Target, the ESAT-6-like protein of Mycobacteriaceae: MSQIRHSFAAIEGQLAEMTGTVAVLTAKREEMDSELTTWTNYWHGDAHEAANQFSRRVTSTLDNVITATNNYIKKANIANEEMRAQEATNAAQWA

Starting antibody Fv, with heavy (HC) and light (LC) chains each numbered sequentially: VH: EVKLQESGPSLVKPSQTLSLTCSVTGDSITRGNWSWIRQFPGNRLEYMGFVNSLGGTLYNPSLKSRISITRDTSKNQYYLDLNSVTTEDTAVYYCANLFRGYWGQGTTVTVSS VL: DIELTQSPATLSVTPGNSVSISCRASQSVLYFNGEDGLFWYQQKSHESPRLLIKYASRLLSGIPSRFSGSGSGTDFTLSINSVETEDLAVYFCQQFGKTSYTFGGGTKLEIK

Backbone model:
């Protein structure tokens, strides 16, 4: 009952903390994109094209990590809420 | 140039839901984090929450039972719903992208009978 | 939650002099990479806040160089060297070290 509710609340708090951390990571990723764009603008010709392709691979990989982490958080929140609702139902059954 | 503009009613009655819209031009709300902040009489600022690039949300724990932040990517808009308002919710409401330093002009909402 | 305490609440200064505004966090806002999740804002009357400084010390483009930020962990300072009359405003700090993203109470800078 209360110990189980404390576990769900602790998980909820951890997921909120992860969400806030991913927000900062997203901001850093955007700063990276700006810095890489500035850097590649000083290059000309084939080196410019190679630098742009490299920057897109790096940012694409980071976007995949951000997306995967956000999807995990979403699924974990849903599972935690479903478990909380089931436990409330179980407790009412014994009342 | 990125612009954020709040819209919605300026007067809401107690116990009703406050609903605001932030219209974003010059950038896509599918990137970054898009926040709501309010400023009370007396200048105190309160962070309310955000919606992220994938529709995930983060809410101030003090508001969690009453707040909902949603978005419509086809309109490039995101929204604030604050349920069960009282006169203590009277404030200027801002939409913002905090990490990039973009703020709307703010909209004053008064909660009064 | 991380509480931010700004001091002083009000500051009165003659143009040309320098001032410092303190922001103290109840918990560290230092990231593992050595940057701090602390921003500084200026808000003039009837305007929205204007971001001055990101990550404790990174001055935004277009902000006058007389503004600077310093500090780390829990203790931060916004400095205005040679205050100008246009600097009349309320100044806020904001933290991004914990999910509440709280603001300081503000410091009103008055020009004499």
């Amino acid at each position: 009952m209360s110990q189980i509710r404390h576990s769900f609340a602790a998980i909820e708090g951890q997921l909120a903390e992860m969400t806030g951390t991913v927000a900062v990571l997203t901001a850093k990723r955007e700063e990276m994109d700006s810095e890489l764009t500035t850097w590649t603008n000083y290059w000309h010709g084939d080196a410019h094209e190679a630098a742009n392709q490299f920057s897109r691979r790096v940012t694409s990989t980071l976007d995949n990590v951000i997306t995967a982490t956000n999807n995990y958080i979403k699924k974990a929140n849903i599972a935690n809420e479903e478990m909380r609702a089931q436990e409330a139902t179980n407790a009412a059954q014994w009342a | 140039e990125v612009k954020l503009q709040e819209s919605g009613p300026s007067l809401v009655k107690p116990s009703q839901t406050l609903s605001l819209t932030c219209s974003v031009t010059g950038d896509s709300i599918t990137r970054g984090n898009w926040s709501w902040i309010r400023q009370f009489p007396g200048n105190r600022l309160e962070y309310m929450g955000f919606v992220n690039s994938l529709g995930g949300t983060l809410y101030n724990p003090s508001l969690k039972s009453r707040i909902s932040i949603t978005r419509d990517t086809s309109k490039n808009q995101y929204y604030l719903d604050l349920n069960s308002v009282t006169t203590e919710d009277t404030a200027v409401y801002y939409c913002a992208n905090l990490f990039r330093g973009y703020w709307g002009q703010g909209t004053t909402v008064t909660v009064s009978s | 939650d991380i509480e931010l305490t700004q001091s002083p609440a009000t500051l009165s200064v003659t143009p040309g002099n320098s001032v410092s505004i303190s922001c103290r966090a109840s918990q560290s806002v230092l990231y593992f990479n050595g940057e701090d999740g602390l921003f500084w804002y200026q808000q003039k009357s009837h305007e929205s806040p204007r971001l001055l400084i990101k990550y404790a010390s990174r001055l935004l483009s277009g902000i006058p160089s007389r503004f600077s930020g310093s500090g780390s962990g829990t203790d931060f300072t916004l400095s205005i060297n040679s205050v100008e009359t246009e600097d009349l405003a309320v100044y806020f700090c904001q933290q991004f070290g914990k999910t509440s993203y709280t603001f300081g109470g503000g410091t009103k800078l008055e020009i004499k």

All structures and outcomes here come from computational prediction and may not match real binding.

## Trial 1: HC N52S/L54R

HC Asn52 and Leu54 lie in CDR-H2 and have no assignable contacts, since the starting design lacks a reliable pose. Is N52S/L54R a predicted upgrade for binding?

Result: No, it's a downgrade. Shortening one side chain and making the other positive leaves the pose uncertain, so no contacts explain the drop.

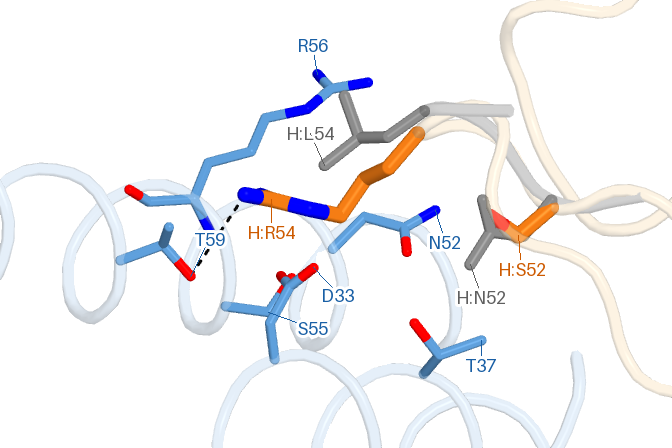
HC N52S/L54R near target Asp33, Thr37, Ser55 and Arg56, with the old binder laid onto the new pose (old side chains gray, new ones orange, target residues blue). Throughout, dashed lines are the polar contacts of just the one model drawn; some don't hold up in repeat predictions, and the text doesn't count them.

## Trial 2: HC N52D and LC L30K

HC Asn52 becomes acidic and LC Leu30, in CDR-L1, becomes basic. Neither has a known partner. Does the pair help or hurt predicted binding?

Result: It hurts. There is still no dependable pose to suggest why, and the starting design stays.

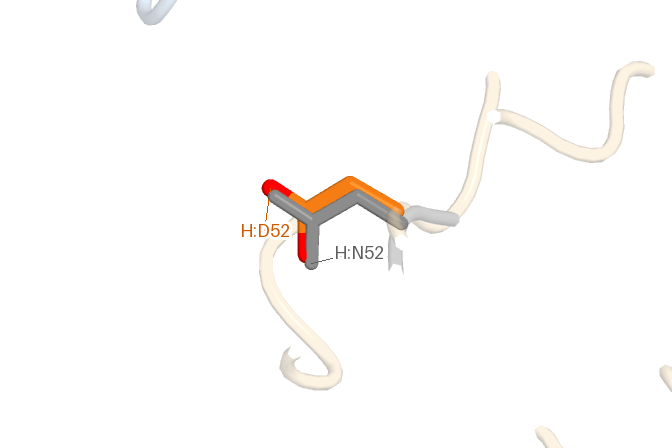
HC N52D, with the old binder laid onto the new pose and no target residue near enough to draw.

## Trial 3: HC G56N

HC Gly56, in CDR-H2, has no side chain and no established contact. Is G56N predicted to be favourable or unfavourable for binding?

Result: Strongly favourable, and it becomes the best design so far. The antibody now settles on the target's helices. HC Asn56 hydrogen-bonds to the side chain and backbone of target Asn70 and packs against Lys74. An amide can both donate and accept hydrogen bonds, which probably gives the loop an anchor.

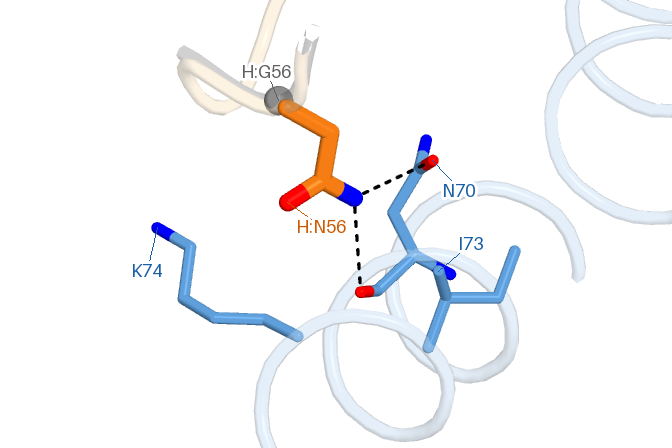
HC G56N with target Asn70, Ile73 and Lys74.

## Trial 4: LC T99S

LC Thr99, in CDR-L3, packs against target Ala16 and Glu17. Is T99S a predicted upgrade over the best design so far?

Result: No, it's a sideways move and is not kept. Serine holds on to Ala16 but loses Glu17, suggesting that threonine's methyl group adds little.

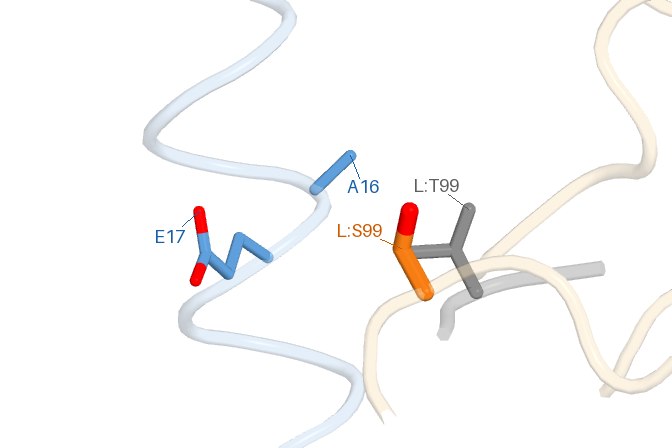
LC T99S with target Ala16 and Glu17.

## Trial 5: HC N52D/N56G

HC Asn52 and Asn56 both hydrogen-bond to target Asn70, and HC Asn56 also rests against Lys74. Does N52D/N56G help or hurt in the prediction?

Result: It hurts badly, and the pose becomes unreliable. Glycine undoes the substitution that established the pose, which is probably explanation enough, though the aspartate may contribute.

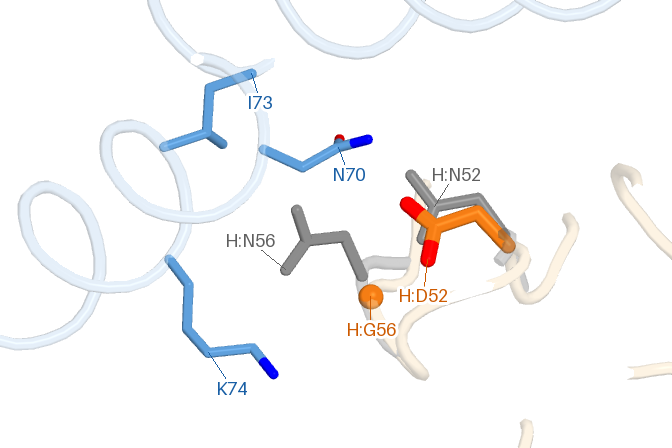
HC N52D/N56G laid onto the earlier pose, with target Asn70, Ile73 and Lys74.

## Trial 6: LC Y101N

LC Tyr101, in CDR-L3, hydrogen-bonds to the backbone of target Gly20. Is Y101N expected to be favourable or unfavourable for binding?

Result: Neither; it looks neutral and is set aside. The shorter asparagine makes no lasting contact. LC Phe96 replaces HC Phe99 against target Ala23, and LC Lys98 gains Glu17 while LC Thr99 loses Ala16. These shifts may offset the lost bond.

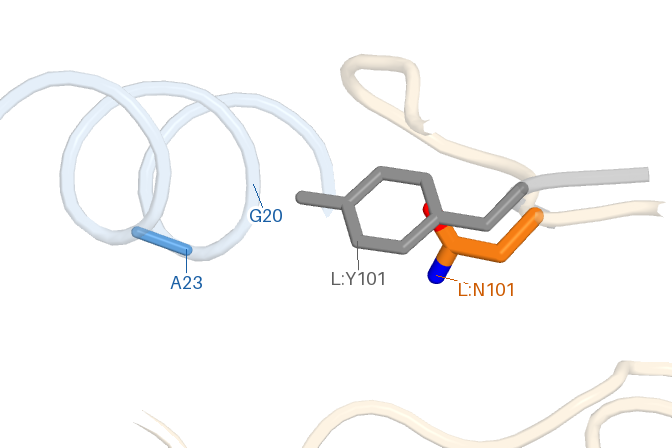
LC Y101N with target Gly20 and Ala23.

## Trial 7: LC N33Q/T99V

LC Asn33, in CDR-L1, grazes target Lys28, while LC Thr99 lies against Ala16 and Glu17. Is N33Q/T99V an upgrade for modelled binding?

Result: No, it's a sideways move, so neither is kept. Glutamine finds no steady partner, valine retains only Glu17, and LC Phe32 and Phe96 now pack on target Val24. Apparently LC position 99 can do without a hydroxyl.

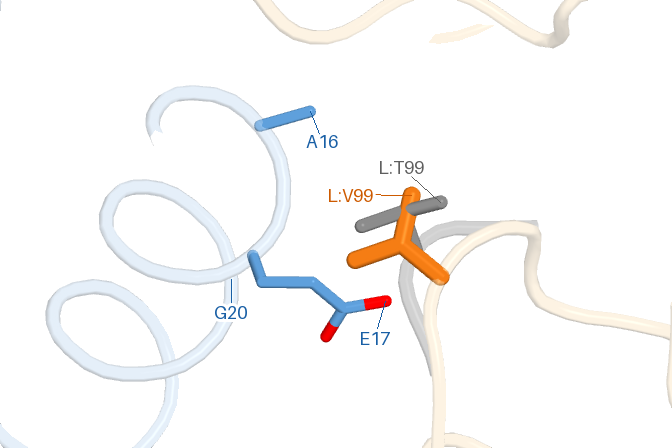
LC T99V with target Ala16, Glu17 and Gly20.

## Trial 8: LC Y101F

This substitution keeps the ring of LC Tyr101, the residue bonded to target Gly20's backbone, but removes its hydroxyl. Does Y101F help or hurt predicted binding?

Result: Neither, and tyrosine stays. Phenylalanine only brushes target Ala23. With both asparagine and phenylalanine tolerated, the bond to Gly20 seems dispensable.

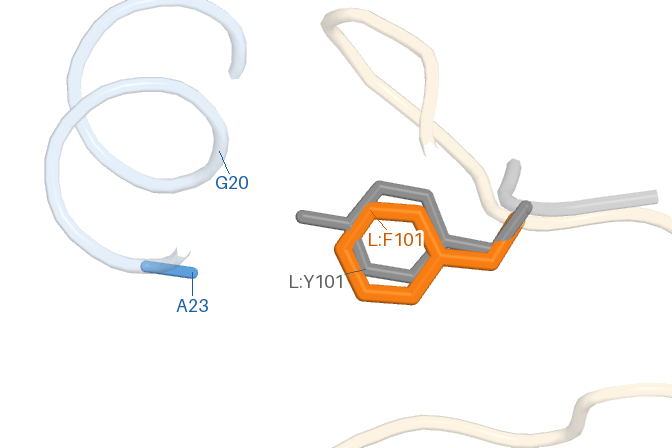
LC Y101F with target Gly20 and Ala23.

## Trial 9: HC N56D and LC Y55K

HC Asn56 bonds to target Asn70 and packs on Lys74. LC Tyr55, in CDR-L2, packs on target Lys28 and Glu31 and hydrogen-bonds to the latter. Is the pair favourable or unfavourable for predicted binding?

Result: Strongly unfavourable, with no trustworthy pose left. Aspartate resembles asparagine but cannot donate a hydrogen bond to a backbone carbonyl. That is a plausible cause, although this trial cannot separate it from the lysine's effect.

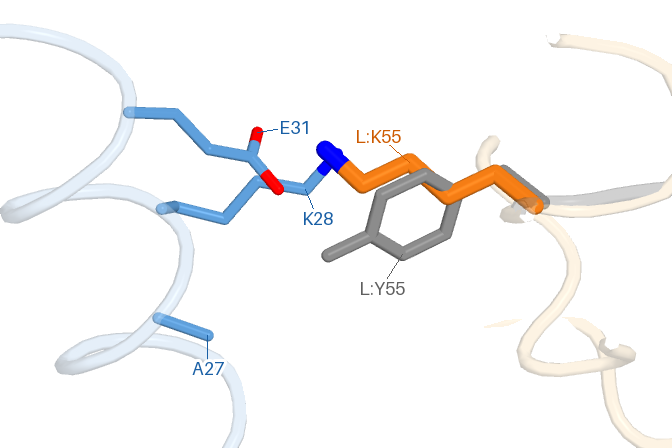
LC Y55K laid onto the earlier pose, with target Ala27, Lys28 and Glu31.

## Trial 10: HC N33P/L58M

HC Asn33, in CDR-H1, packs on target Ala23 and hydrogen-bonds to its backbone. HC Leu58, in CDR-H2, packs on Ala16. Is N33P/L58M a predicted upgrade?

Result: No, it's a large downgrade, and the pose is lost. Proline cannot donate a hydrogen bond and may distort the loop, while methionine is more flexible than leucine. Either could be responsible.

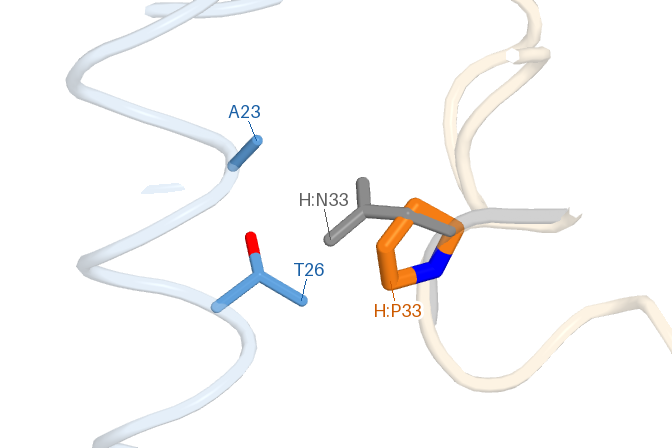
HC N33P laid onto the earlier pose, with target Ala23 and Thr26.

## Trial 11: HC S53F and LC F96Y

HC Ser53, in CDR-H2, lightly touches target Asn70, as LC Phe96, in CDR-L3, does Val24. Does enlarging both help or hurt modelled binding?

Result: It hurts greatly, leaving the placement uncertain. A ring may crowd the space beside target Asn70, or the added hydroxyl may sit poorly near nonpolar Val24.

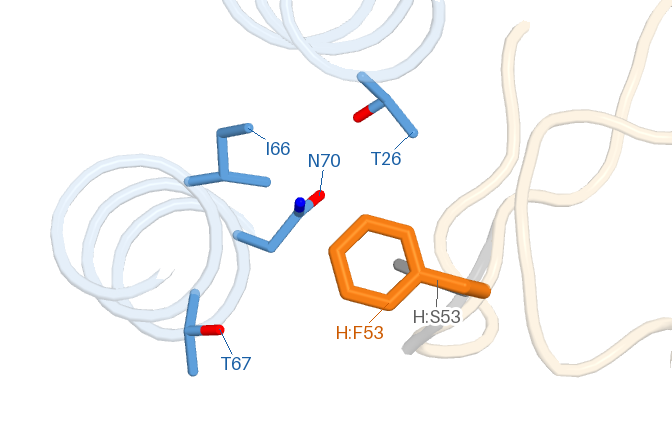
HC S53F with target Thr26, Ile66, Thr67 and Asn70.

## Trial 12: HC S53A and LC Y31F

HC Ser53 skims target Asn70, and LC Tyr31, in CDR-L1, packs on Val24. Each loses a hydroxyl. Is this predicted to be favourable or unfavourable?

Result: Favourable, and both substitutions join the best design so far. HC Ala53 has no steady contact, while LC Phe31 stays on Val24. LC Phe32 gains target Thr21 and Val24, and LC Lys98 gains Glu17, though LC Tyr55 stops packing on Lys28. Closer nonpolar packing around Val24 may explain the gain, but neither substitution is tested alone.

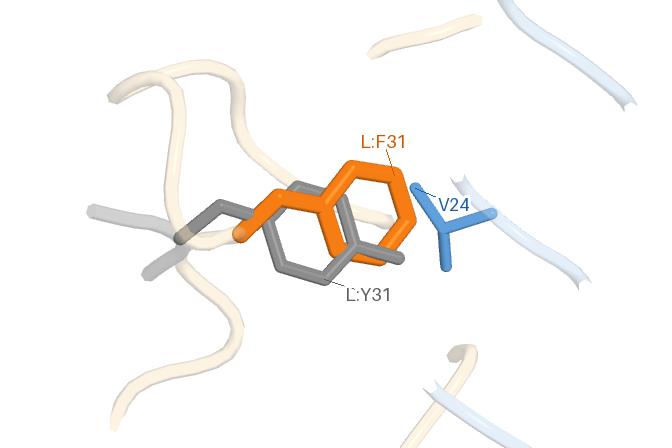
LC Y31F with target Val24.

## Trial 13: HC N33K and LC T99S

HC Asn33 lies against target Ala23 and bonds to its backbone, and LC Thr99 touches Ala16 and Glu17. Is this pair an upgrade for predicted binding?

Result: No, it's a steep downgrade with no reliable pose. T99S alone was neutral in an earlier design, so suspicion falls on lysine, whose length and charge probably fit poorly against Ala23.

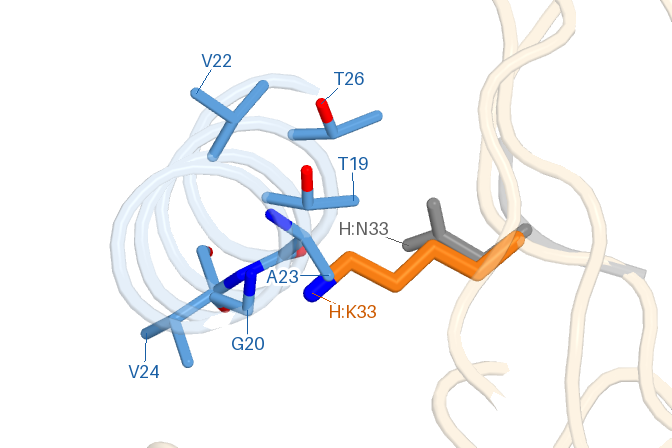
HC N33K laid onto the earlier pose, with target Thr19, Gly20, Val22, Ala23, Val24 and Thr26.

## Trial 14: HC N52L and LC N33D

HC Asn52 hydrogen-bonds to target Asn70, and LC Asn33 just reaches Lys28. Does the pair help or hurt in the prediction?

Result: It helps, and both are carried forward. HC Leu52 packs on target Val22 and Ala23, and LC Asp33 forms a salt bridge with Lys28. HC Ala53, HC Leu54 and LC Tyr55 gain packing on Asn70, Asn71 and Lys28 respectively. Meanwhile HC Asn33 lets go of Ala23, and HC Gly32 loses its backbone bond to Glu30. Covering a nonpolar patch and pairing opposite charges could each contribute.

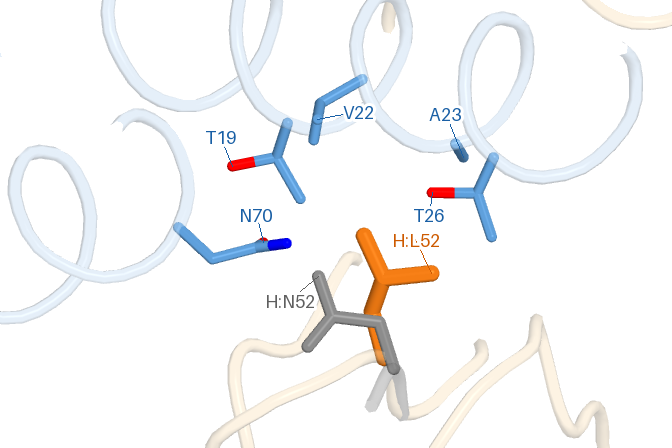
HC N52L with target Thr19, Val22, Ala23, Thr26 and Asn70.

## Trial 15: HC G32T/L54M

HC Gly32, in CDR-H1, grazes target Thr26 and Glu30. HC Leu54 packs on Asn70 and Asn71, and its backbone bonds to Lys74. Is G32T/L54M expected to be favourable or unfavourable?

Result: Unfavourable. Threonine packs on Glu30 and HC Asn33 regains Ala23, but methionine gives up Asn71. HC Ala53 loses Asn70, and HC Asn56 loses Ile73 and its bond to Asn70's backbone. HC Asp27 also approaches like-charged Glu30. The loosened anchor and this repulsion probably outweigh the gains.

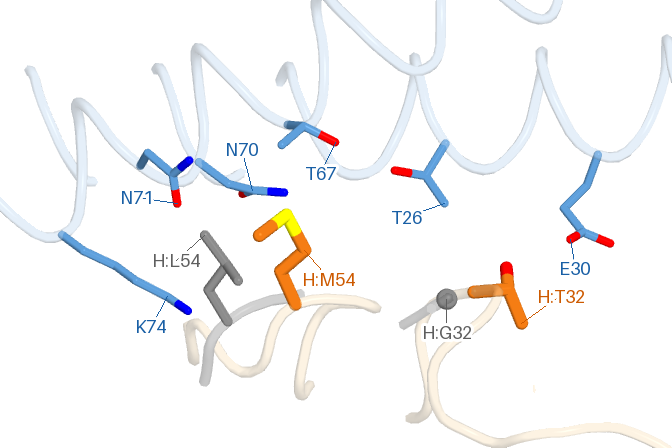
HC G32T/L54M with target Thr26, Glu30, Thr67, Asn70, Asn71 and Lys74.

## Trial 16: LC Y55K

LC Tyr55 spans target Lys28 and Glu31, hydrogen-bonding to the glutamate. Is Y55K alone a predicted upgrade over the best design so far?

Result: No, it's a sideways move and is not kept. The lysine forms a salt bridge with Glu31, but LC Lys54 loses its own, and target Lys28 brings a like charge close. HC Phe99 gains Ala23. These changes seem to cancel, which points to HC N56D as the likelier problem in trial 9.

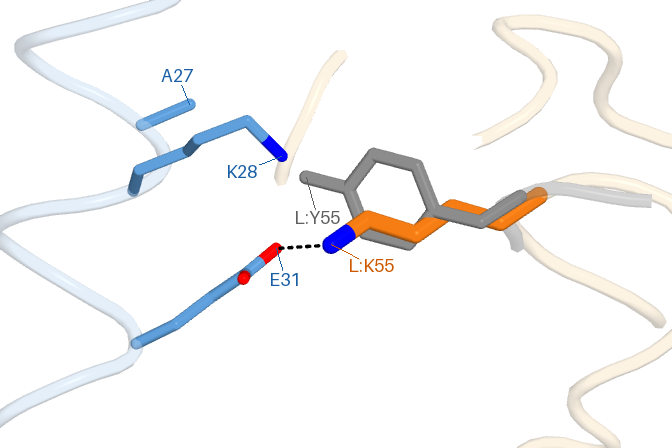
LC Y55K with target Ala27, Lys28 and Glu31.

## Trial 17: HC N56L/F99I

HC Asn56 bonds to target Asn70 and packs on Ile73 and Lys74. HC Phe99, in CDR-H3, covers Val24 and Ala27. Does N56L/F99I help or hurt predicted binding?

Result: It hurts, though a pose survives. Leucine packs on target Thr19, Asn70 and Ile73 without hydrogen bonds, and isoleucine keeps only Ala27. Nearby packing reshuffles, and HC Arg100 gains a salt bridge with Glu30. These gains apparently fail to repay the lost bonds, the lost cover on Val24, or both.

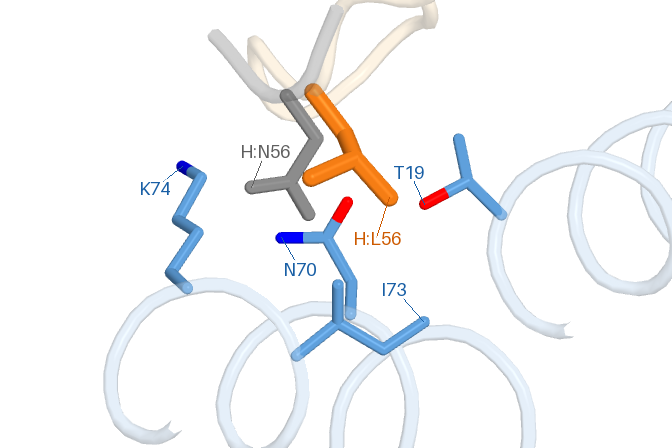
HC N56L with target Thr19, Asn70, Ile73 and Lys74.

## Trial 18: HC T57A and LC Y55N

HC Thr57, in CDR-H2, brushes target Thr19. LC Tyr55 packs on Lys28 and Glu31 and bonds to Glu31. Is the pair favourable or unfavourable for modelled binding?

Result: Neither; it looks neutral and is not adopted. The smaller residues touch the same partners only faintly, while HC Leu52 loses Val22 and LC Lys98 loses Glu17. Neither original side chain appears essential.

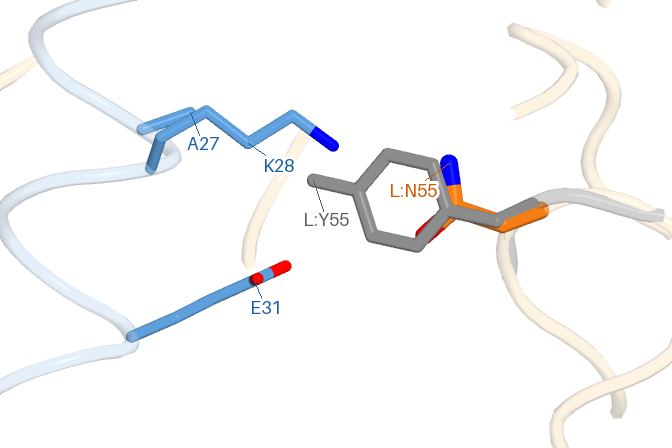
LC Y55N with target Ala27, Lys28 and Glu31.

## The final design

The best design overall comes from trial 14 and carries HC N52L/S53A/G56N and LC Y31F/N33D. It is predicted to bind far better than the start, with moderate confidence in its interface.

Final sequence: VH: EVKLQESGPSLVKPSQTLSLTCSVTGDSITRGNWSWIRQFPGNRLEYMGFVLALGNTLYNPSLKSRISITRDTSKNQYYLDLNSVTTEDTAVYYCANLFRGYWGQGTTVTVSS VL: DIELTQSPATLSVTPGNSVSISCRASQSVLFFDGEDGLFWYQQKSHESPRLLIKYASRLLSGIPSRFSGSGSGTDFTLSINSVETEDLAVYFCQQFGKTSYTFGGGTKLEIK

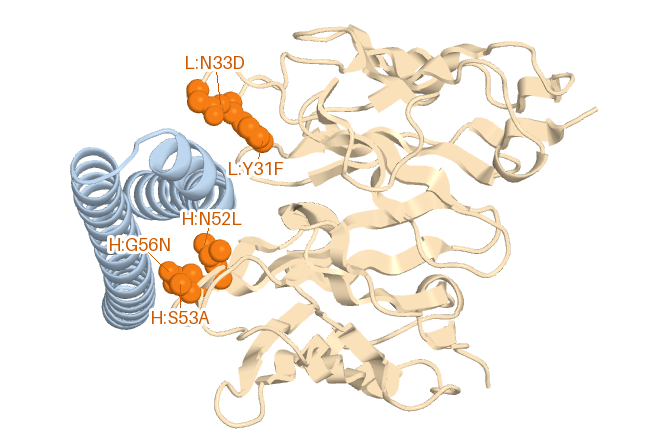
The whole final complex, with the target pale blue, the binder pale orange and the side chains that differ from the start as orange spheres.

## What this target wants

The predictions most clearly favor asparagine at HC position 56, hydrogen-bonded to target Asn70. Designs with glycine, aspartate or leucine there all fare worse, though the last two come with other substitutions. Beside it, HC Leu54 and a small HC Ala53 complete the fit around Asn70.

The target's stretch from Thr19 to Ala27 appears to want nonpolar cover, supplied by HC Phe50, Leu52 and Phe99 and LC Phe31 and Phe32. Its charged residues meet opposite charges: Lys28 pairs with LC Asp33 and Glu35, Glu31 with LC Lys54, and Glu12 with HC Lys64. LC positions 55, 99 and 101 tolerate change but yield no predicted gain.

Judging from paired substitutions, the predictions discourage proline or lysine at HC position 33, added bulk at HC 53 together with LC 96, and changes that pull CDR-H2 away from target Asn70.